Biochemist: The nanobody covers a largely nonpolar patch on a bacterial ester cyclase, built from strands and helices, with charged residues among the greasy ones and the chain's C-terminal tail alongside. The sequence may be just one domain of the enzyme.
Target sequence: MQRSPLWLEYSLSGRKRGRSVTEDEAIEVARGIVACDNARDLEGYRALLWDDYHAEVNGAEGVTSGDAEADSLARYWRGFSDGYAAEELVVASGNIVTMRYRLTGTNDGEMEGRPATGRKIDVAGCTIFEVEEGRVRRVFRYLDVFTWLGQLGMLPADDT
Starting nanobody: EVQLVESGGGLVQPGGSLRLSCTASGMILGGGAMGWYRQAPGNQRELAATIDNSGFTLYADSVKGRFTISRDKNTVYLQMNSLKPEDTAVYYCHLIRFIGGLVFDDYWGQGTQVTVSS

Here is the predicted structure of the unmutated complex.
Amino acid sequence: MQRSPLWLEYSLSGRKRGRSVTEDEAIEVARGIVACDNARDLEGYRALLWDDYHAEVNGAEGVTSGDAEADSLARYWRGFSDGYAAEELVVASGNIVTMRYRLTGTNDGEMEGRPATGRKIDVAGCTIFEVEEGRVRRVFRYLDVFTWLGQLGMLPADDT
Amino acid sequence: EVQLVESGGGLVQPGGSLRLSCTASGMILGGGAMGWYRQAPGNQRELAATIDNSGFTLYADSVKGRFTISRDKNTVYLQMNSLKPEDTAVYYCHLIRFIGGLVFDDYWGQGTQVTVSS
Repeated sequence: MQRSPLWLEYSLSGRKRGRSVTEDEAIEVARGIVACDNARDLEGYRALLWDDYHAEVNGAEGVTSGDAEADSLARYWRGFSDGYAAEELVVASGNIVTMRYRLTGTNDGEMEGRPATGRKIDVAGCTIFEVEEGRVRRVFRYLDVFTWLGQLGMLPADDT
Repeated sequence: EVQLVESGGGLVQPGGSLRLSCTASGMILGGGAMGWYRQAPGNQRELAATIDNSGFTLYADSVKGRFTISRDKNTVYLQMNSLKPEDTAVYYCHLIRFIGGLVFDDYWGQGTQVTVSS
């Protein structure tokens, strides 16, 4: 067994290099997305997206442009004026960032022709971000649809 | 603009079967759930069955074991077996989508009548 400074320096160096500058930068872009959403900063949010941004949501194609994504976010804000995304976990591998988060809010506004319900949401979500040159190119977003629907009163109530 | 087209309703005797189908046409974005709600005269519209993009299903207690929902892309099917008079209702196809992450919208079909009567 060796106690040389070399193995200690290697261990610290290896841990220091376990996440590259690229990964740190990608995480900051993903965190920037969440920060702009929470701050209601639509311009900042849009600036973090490529024009040809793509979203996949629950395994199906979502919006296919940065403009459409920003539009959908603004519509979400109208339905949930107190909506908030709390980061719970973030990891990166190269330019790919995985973030687990929790969404909370009150359905206090109209959404897509559906009147406000006054009901609260508290739902886990996970988004995989593909970051290129300081902006998000693509996401794969996963939300618990049935929890969301149940909280908004769109599923059967328990027998009483 | 999404349009939902239902088919397969009709008149059937108790214990019989029907198969409903619903096809979503137009621009389909996002992942969510697609399924069937029903409304008998004088009642509120209630969920019968729904299926999400991952294949998870939910059924009303009153139809469990008798109805089976399935999905192939933009088409959802409801196999209704062992039909009872209390299943008599207008059945509406329903689509809910999450298109830009956190926003959802929903669409309703025109409805198809199911009548279970001796």
Numbering simply runs along each chain. Which residues meet at the start?

Structural biologist: CDR3 does most of the work. The binder's F98 sits among the target's V57, L143, V145 and W148, while its F104 reaches M111, R114, W148 and M154. In CDR2, T50, D52, F56 and L58 all lean on the target's F146. The binder's D106 forms a salt bridge with R114. In this discussion, the structures and the binding outcomes are computational predictions, not experimental measurements. Whether any of these designs really binds is unknown.

Biochemist: Step 1 is G31R in CDR1, glycine to a long, positively charged side chain. How does it fare?

Structural biologist: It scores far below the reference, which stays as it was. G31 uses its backbone to hydrogen-bond with the target's V57 and N58. R31 has no reliably modelled position, so its contacts can't be read. One possible reason is that a charge sits poorly beside V57 and its uncharged neighbours.

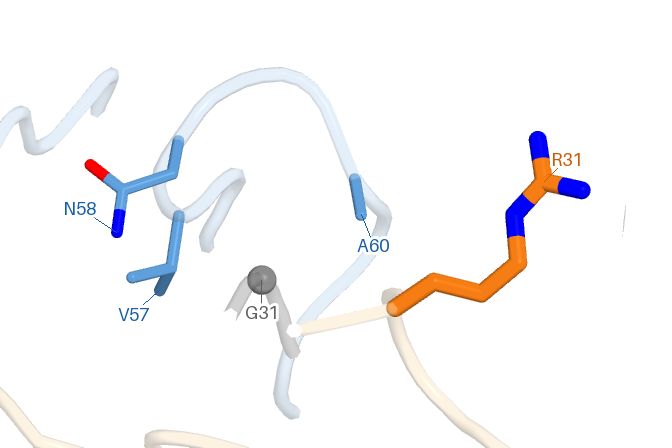
Close-up of G31R, with the old side chain in gray, the new one in orange and the target's V57, N58 and A60 in blue. In every panel, a dashed line is a polar contact in that particular model; the text follows the consensus of the predictions, so the two can differ.

Biochemist: Step 2 joins a CDR1 and a CDR2 substitution, I28V/D52N. What do they do?

Structural biologist: By the model, the pair is about as likely to bind as the reference, so neither is kept. D52 rests against the target's F146, and N52 has no lasting contact. The pose shifts: the G31 backbone bonds disappear, while the backbone of F104 gains one to the target's R75. These gains and losses may roughly cancel.

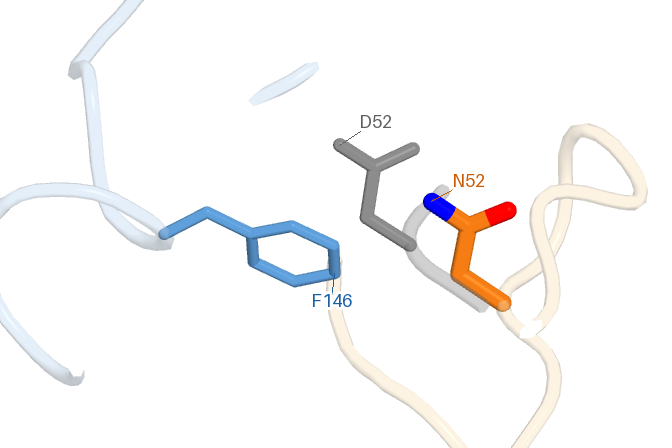
Close-up of D52N, with the target's F146.

Biochemist: Step 3 is G31Y/L102V, one substitution in CDR1 and one in CDR3. And the result?

Structural biologist: The modelled interaction is essentially unchanged in strength, and the reference stands. Y31 gives up the glycine's backbone bonds but packs against the target's V57, N58 and V145. V102 keeps Y76, loses L103 and L143, and meets W148. Tyrosine is bulky but uncharged, so charge may be the larger problem with arginine at 31, though L102V clouds the comparison.

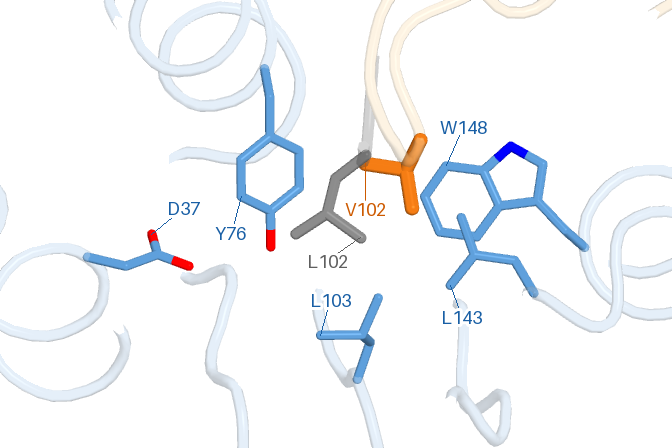
Close-up of L102V, with the target's D37, Y76, L103, L143 and W148.

Biochemist: Step 4 is I99R, in the middle of CDR3. What happens?

Structural biologist: Predicted binding barely moves, and isoleucine stays. Residue 99 pairs backbone to backbone with the target's V63, and R99 keeps that pairing. Since the bond doesn't involve the side chain, the swap probably costs little.

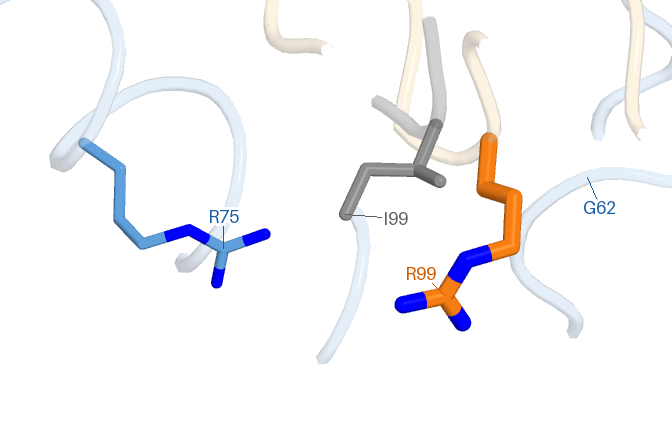
Close-up of I99R, with the target's G62 and R75.

Biochemist: Step 5 is G30F/G31R, changing two neighbouring CDR1 glycines. How does the pair do?

Structural biologist: It is expected to be a far weaker binder than the reference and is dropped. G30 only brushes the target's V57, A60 and E61, while G31 makes the backbone bonds to V57 and N58. Neither new side chain is placed reliably. The charge at 31 may again be at fault, but F30 can't be cleared.

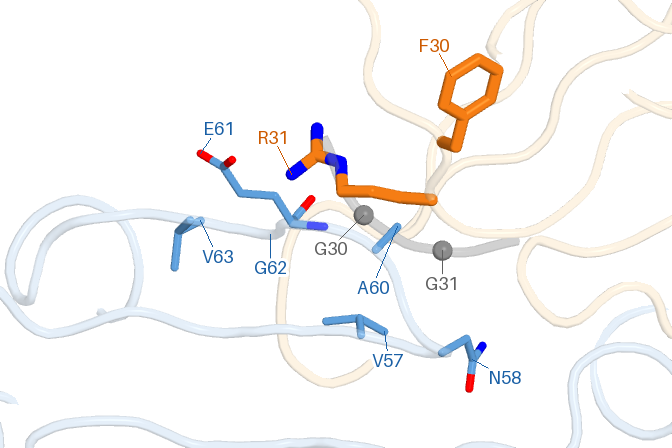
Close-up of G31R and G30F, with the target's V57, N58, A60, E61, G62 and V63.

Biochemist: Step 6 is L29M/A33Y, both in CDR1. Where does that land?

Structural biologist: Level with the reference, in predicted binding, so it isn't carried forward. Y33 packs on the target's F146 and L149, which A33 only grazes, and M29 adds almost nothing. Against that, G31 loses its backbone bonds and Y37 its side-chain bond to the backbone of M154. The new aromatic contact may just pay for those losses.

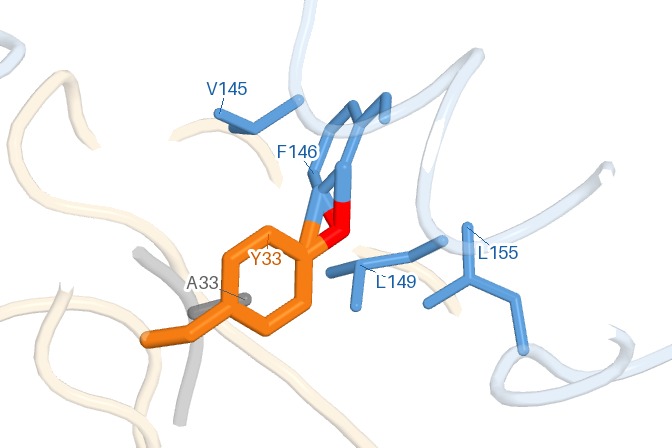
Close-up of A33Y, with the target's V145, F146, L149 and L155.

Biochemist: Step 7 is R97H/G101L, two substitutions in CDR3. What is the effect?

Structural biologist: The pair is predicted to improve binding by a large margin, and both substitutions enter the reference. R97 has no lasting contact, whereas the side chain of H97 hydrogen-bonds to the backbone of the target's E61. G101 merely grazes R141, whereas L101 packs on Y76, L103, R141 and L143. A nonpolar side chain suits that mostly greasy pocket, but the two gains can't be separated. The pose also shifts, and G31 loses its backbone bonds.

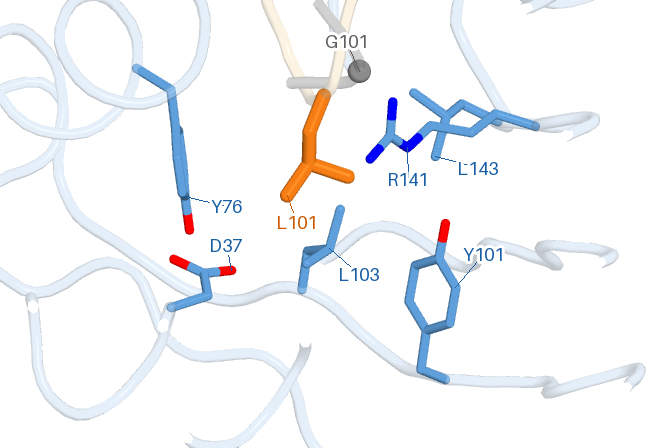
Close-up of G101L, with the target's D37, Y76, Y101, L103, R141 and L143.

Biochemist: Step 8 is H97S/V103L, tried on that new reference. How does it compare?

Structural biologist: It scores below the reference, so H97 and V103 remain. The shorter S97 loses the bond to E61. L103 trades the target's Y76 for M111 and E112, keeping S72 and R75. Elsewhere, I99 loses its backbone pairing with V63. The loss at 97 is a plausible cause, but not an isolated one.

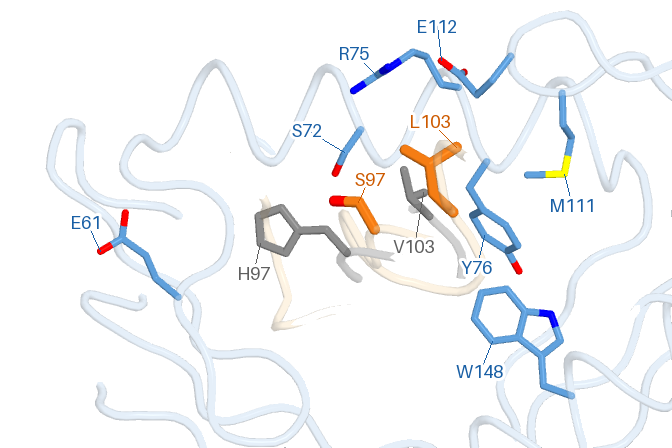
Close-up of V103L and H97S, with the target's E61, S72, R75, Y76, M111, E112 and W148.

Biochemist: Step 9 is H97T/I99L, also in CDR3. What follows?

Structural biologist: The model rates this pair less likely to bind, and it is rejected. T97, like S97, has no steady contact with the target. L99 loses the backbone pairing with V63 and only skims its surroundings. Extra packing by L101 on Y101 and by L102 on I121 evidently doesn't compensate.

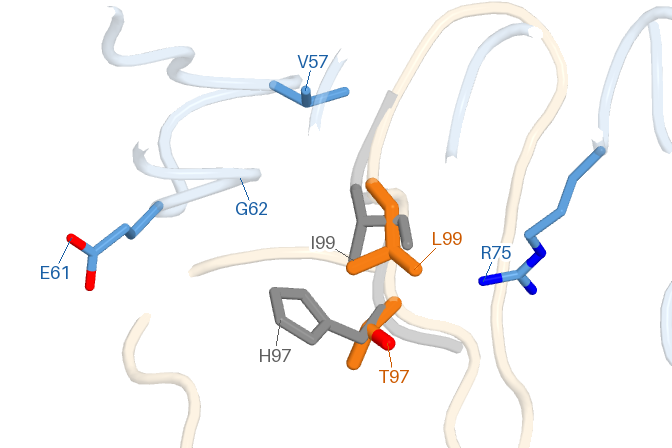
Close-up of I99L and H97T, with the target's V57, E61, G62 and R75.

Biochemist: Step 10 is D52L/F56R, both in CDR2. What changes?

Structural biologist: The modelled interaction gets stronger, and both substitutions are kept. Both positions pack on the target's F146 before and after. Leucine is a more natural partner than aspartate for that nonpolar ring, which may help. What F56R contributes is unclear, because the contact list hardly changes.

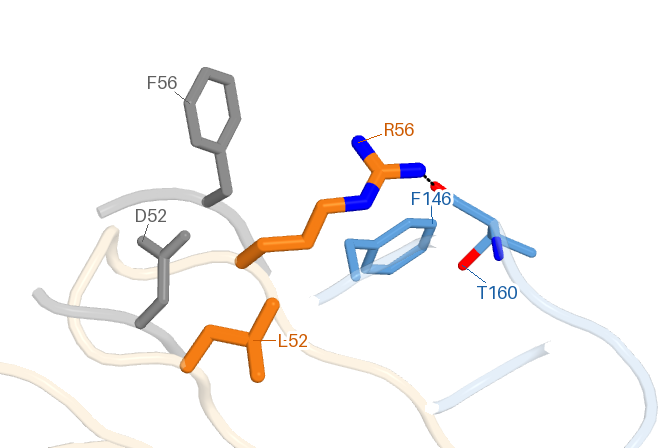
Close-up of D52L and F56R, with the target's F146 and T160.

Biochemist: Step 11 is I99L/G100F, side by side in CDR3. What does the model make of it?

Structural biologist: The pair is predicted to impair binding severely, so the reference holds. F100 gains plenty of contact, with the target's E69, S72, L73, Y76 and R141. L99, however, again loses its backbone pairing with V63. That loss may contribute, but the contacts alone don't explain so large a drop.

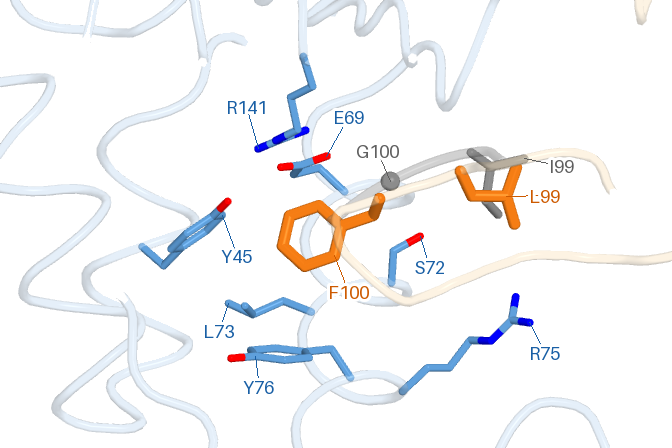
Close-up of G100F and I99L, with the target's Y45, E69, S72, L73, R75, Y76 and R141.

Biochemist: Step 12 is L58Q, a single CDR2 substitution from nonpolar to polar. How is it ranked?

Structural biologist: It is expected to be a stronger binder than the reference, and Q58 is carried forward. Leucine packs on the target's F146, L155 and P156. Glutamine gives up F146, keeps the other two, and adds a side-chain hydrogen bond to the backbone of P156. That polar bond probably accounts for the gain, and here no second substitution confuses matters.

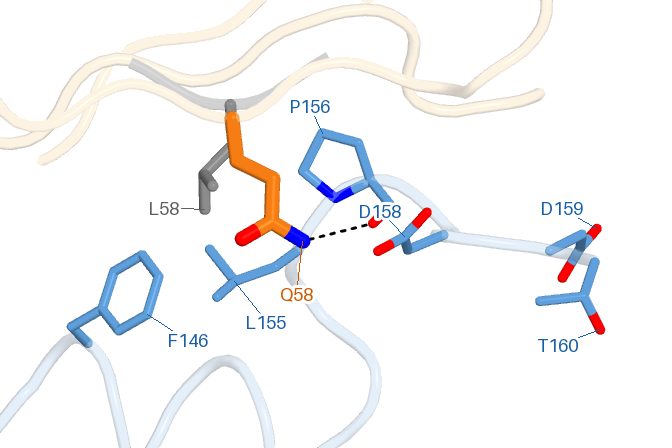
Close-up of L58Q, with the target's F146, L155, P156, D158, D159 and T160.

Biochemist: Step 13 is A33W/N53Q, spanning CDR1 and CDR2. What is the verdict?

Structural biologist: The model puts it far below the reference, and neither substitution is retained. W33 packs on the target's V145, F146, L149 and L155, yet L47 loses L155, and T50 loses both L155 and P156. Tryptophan's size may disturb those neighbours. N53 only touches N58 lightly, and Q53 has no steady contact.

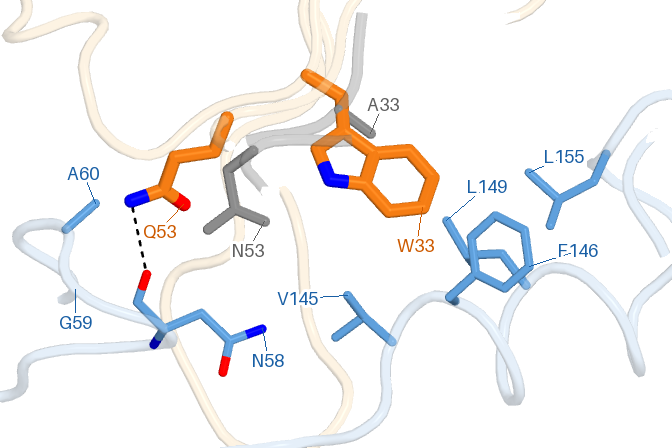
Close-up of A33W and N53Q, with the target's N58, G59, A60, V145, F146, L149 and L155.

Biochemist: Step 14 is N53T/D105W, in CDR2 and CDR3. How does it turn out?

Structural biologist: Predicted binding weakens, and the pair is set aside. In the reference, D105 forms a salt bridge with the target's R75, despite lying near the like-charged E112. The uncharged W105 can't form that bridge and hardly meets either residue. T53 also lacks steady contact, so the blame can't be assigned with certainty.

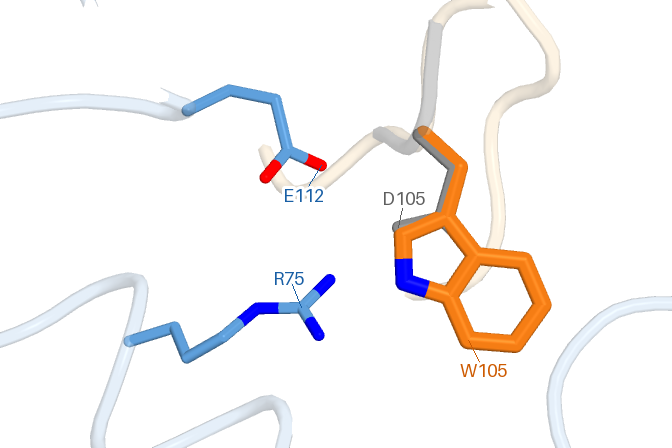
Close-up of D105W, with the target's R75 and E112.

Biochemist: Step 15 is I99V, a small trim in CDR3. How does it rank?

Structural biologist: It scores level with the reference, and I99 stays. V99 loses side-chain packing on the target's G62 and V63 but keeps the backbone pairing with V63. As with R99, preserving that pairing may be what matters.

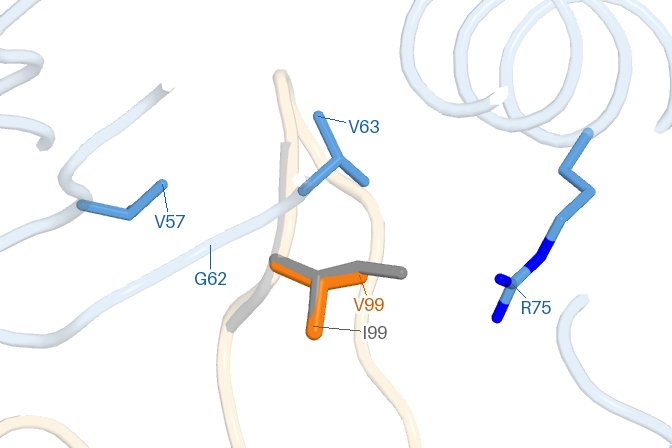
Close-up of I99V, with the target's V57, G62, V63 and R75.

Biochemist: Step 16 is I96V/F98R, again in CDR3. What does the model say?

Structural biologist: Much less likely to bind than the reference, so both original residues stay. I96 packs on the target's L149, and F98 on V57, V145, W148 and L149. Neither replacement is placed reliably. Putting a charge into that nonpolar cluster is the likelier fault, though I96V came with it.

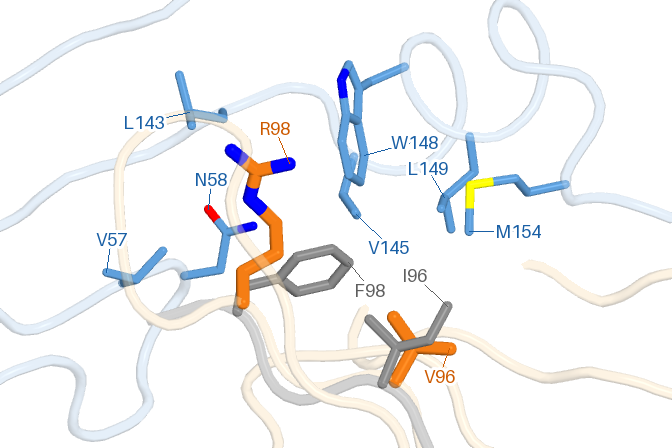
Close-up of F98R and I96V, with the target's V57, N58, L143, V145, W148, L149 and M154.

Biochemist: Step 17 is N53E/F104L, in CDR2 and CDR3. Where does it rank?

Structural biologist: Below the reference, with a weaker modelled interaction, so it goes no further. E53 gains a hydrogen bond to the target's N58. L104 keeps its backbone bond to R75 and its packing on E112 and W148, but loses M111, R114 and M154. The smaller, non-aromatic side chain probably fills that site less well.

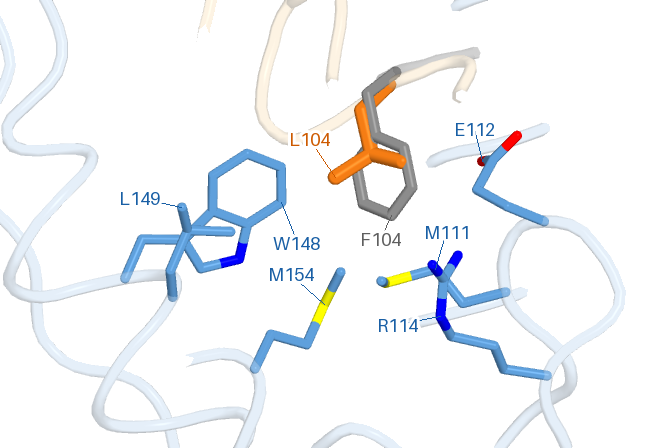
Close-up of F104L, with the target's M111, E112, R114, W148, L149 and M154.

Biochemist: Step 18 is Y59L, at the end of CDR2. What does it do?

Structural biologist: It leaves predicted binding about where it was, and Y59 is retained. Tyrosine only grazes the target's P156 and A157, and leucine does much the same, adding a light touch on D158. With so little contact at stake, a small effect is unsurprising.

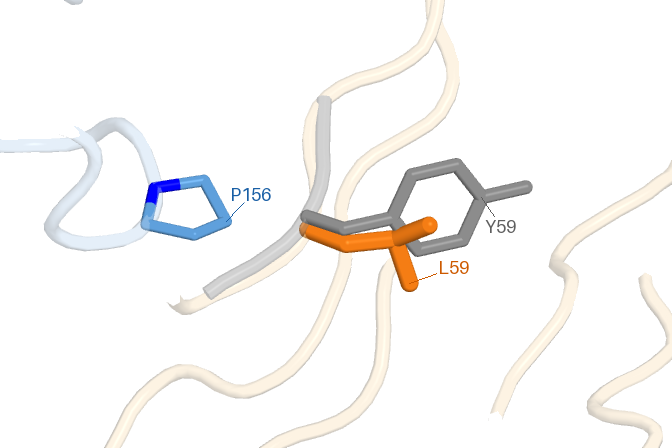
Close-up of Y59L, with the target's P156.

Biochemist: Which design is the overall best, then?

Structural biologist: The reference from step 12, carrying D52L/F56R/L58Q/R97H/G101L. It is predicted to be a far stronger binder than the start.
Best design: EVQLVESGGGLVQPGGSLRLSCTASGMILGGGAMGWYRQAPGNQRELAATILNSGRTQYADSVKGRFTISRDKNTVYLQMNSLKPEDTAVYYCHLIHFIGLLVFDDYWGQGTQVTVSS

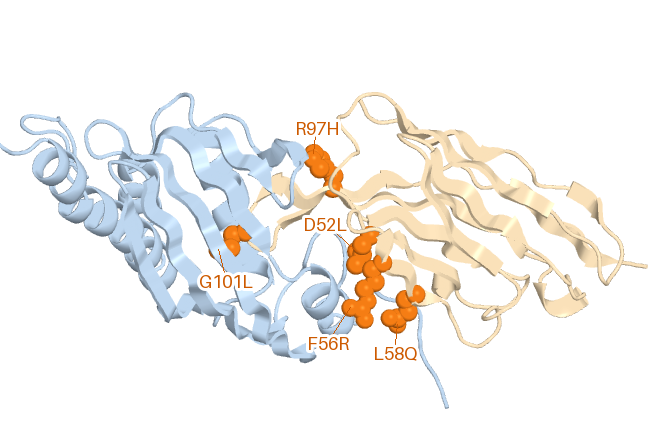
The whole final complex, with the target in pale blue, the binder in pale orange and the side chains that differ from the start as orange spheres.

Biochemist: What does this target want from a binder?

Structural biologist: The predictions favor a CDR3 that carries most of the interface. Position 98 probably needs an uncharged aromatic among V57, V145, W148 and L149, though the arginine tried there came with a partner. Position 104 also seems to want its phenylalanine, near M111, R114, W148 and M154. Leucine at 101 suits the pocket by Y101 and L103, and histidine at 97 can bond to the backbone of E61. Those two arrived together, but serine and threonine at 97 both fall in losing pairs. At 99, arginine and valine are tolerated and keep the backbone pairing with V63, while leucine loses it in two losing pairs.

In CDR2, glutamine at 58 is the clearest single lesson: it bonds to the backbone of P156 while still packing there. Leucine at 52 and arginine at 56 are favored as a pair against F146. Acids at 105 and 106 face R75 and R114, and losing the one at 105 coincides with weaker predicted binding.

What to avoid is arginine at 31, which ranks far lower even on its own. More tentatively, the same goes for tryptophan at 33 and phenylalanine at 100, both tested only with a partner. More contact isn't always better: both of those aromatics gain packing, yet their designs rank far lower.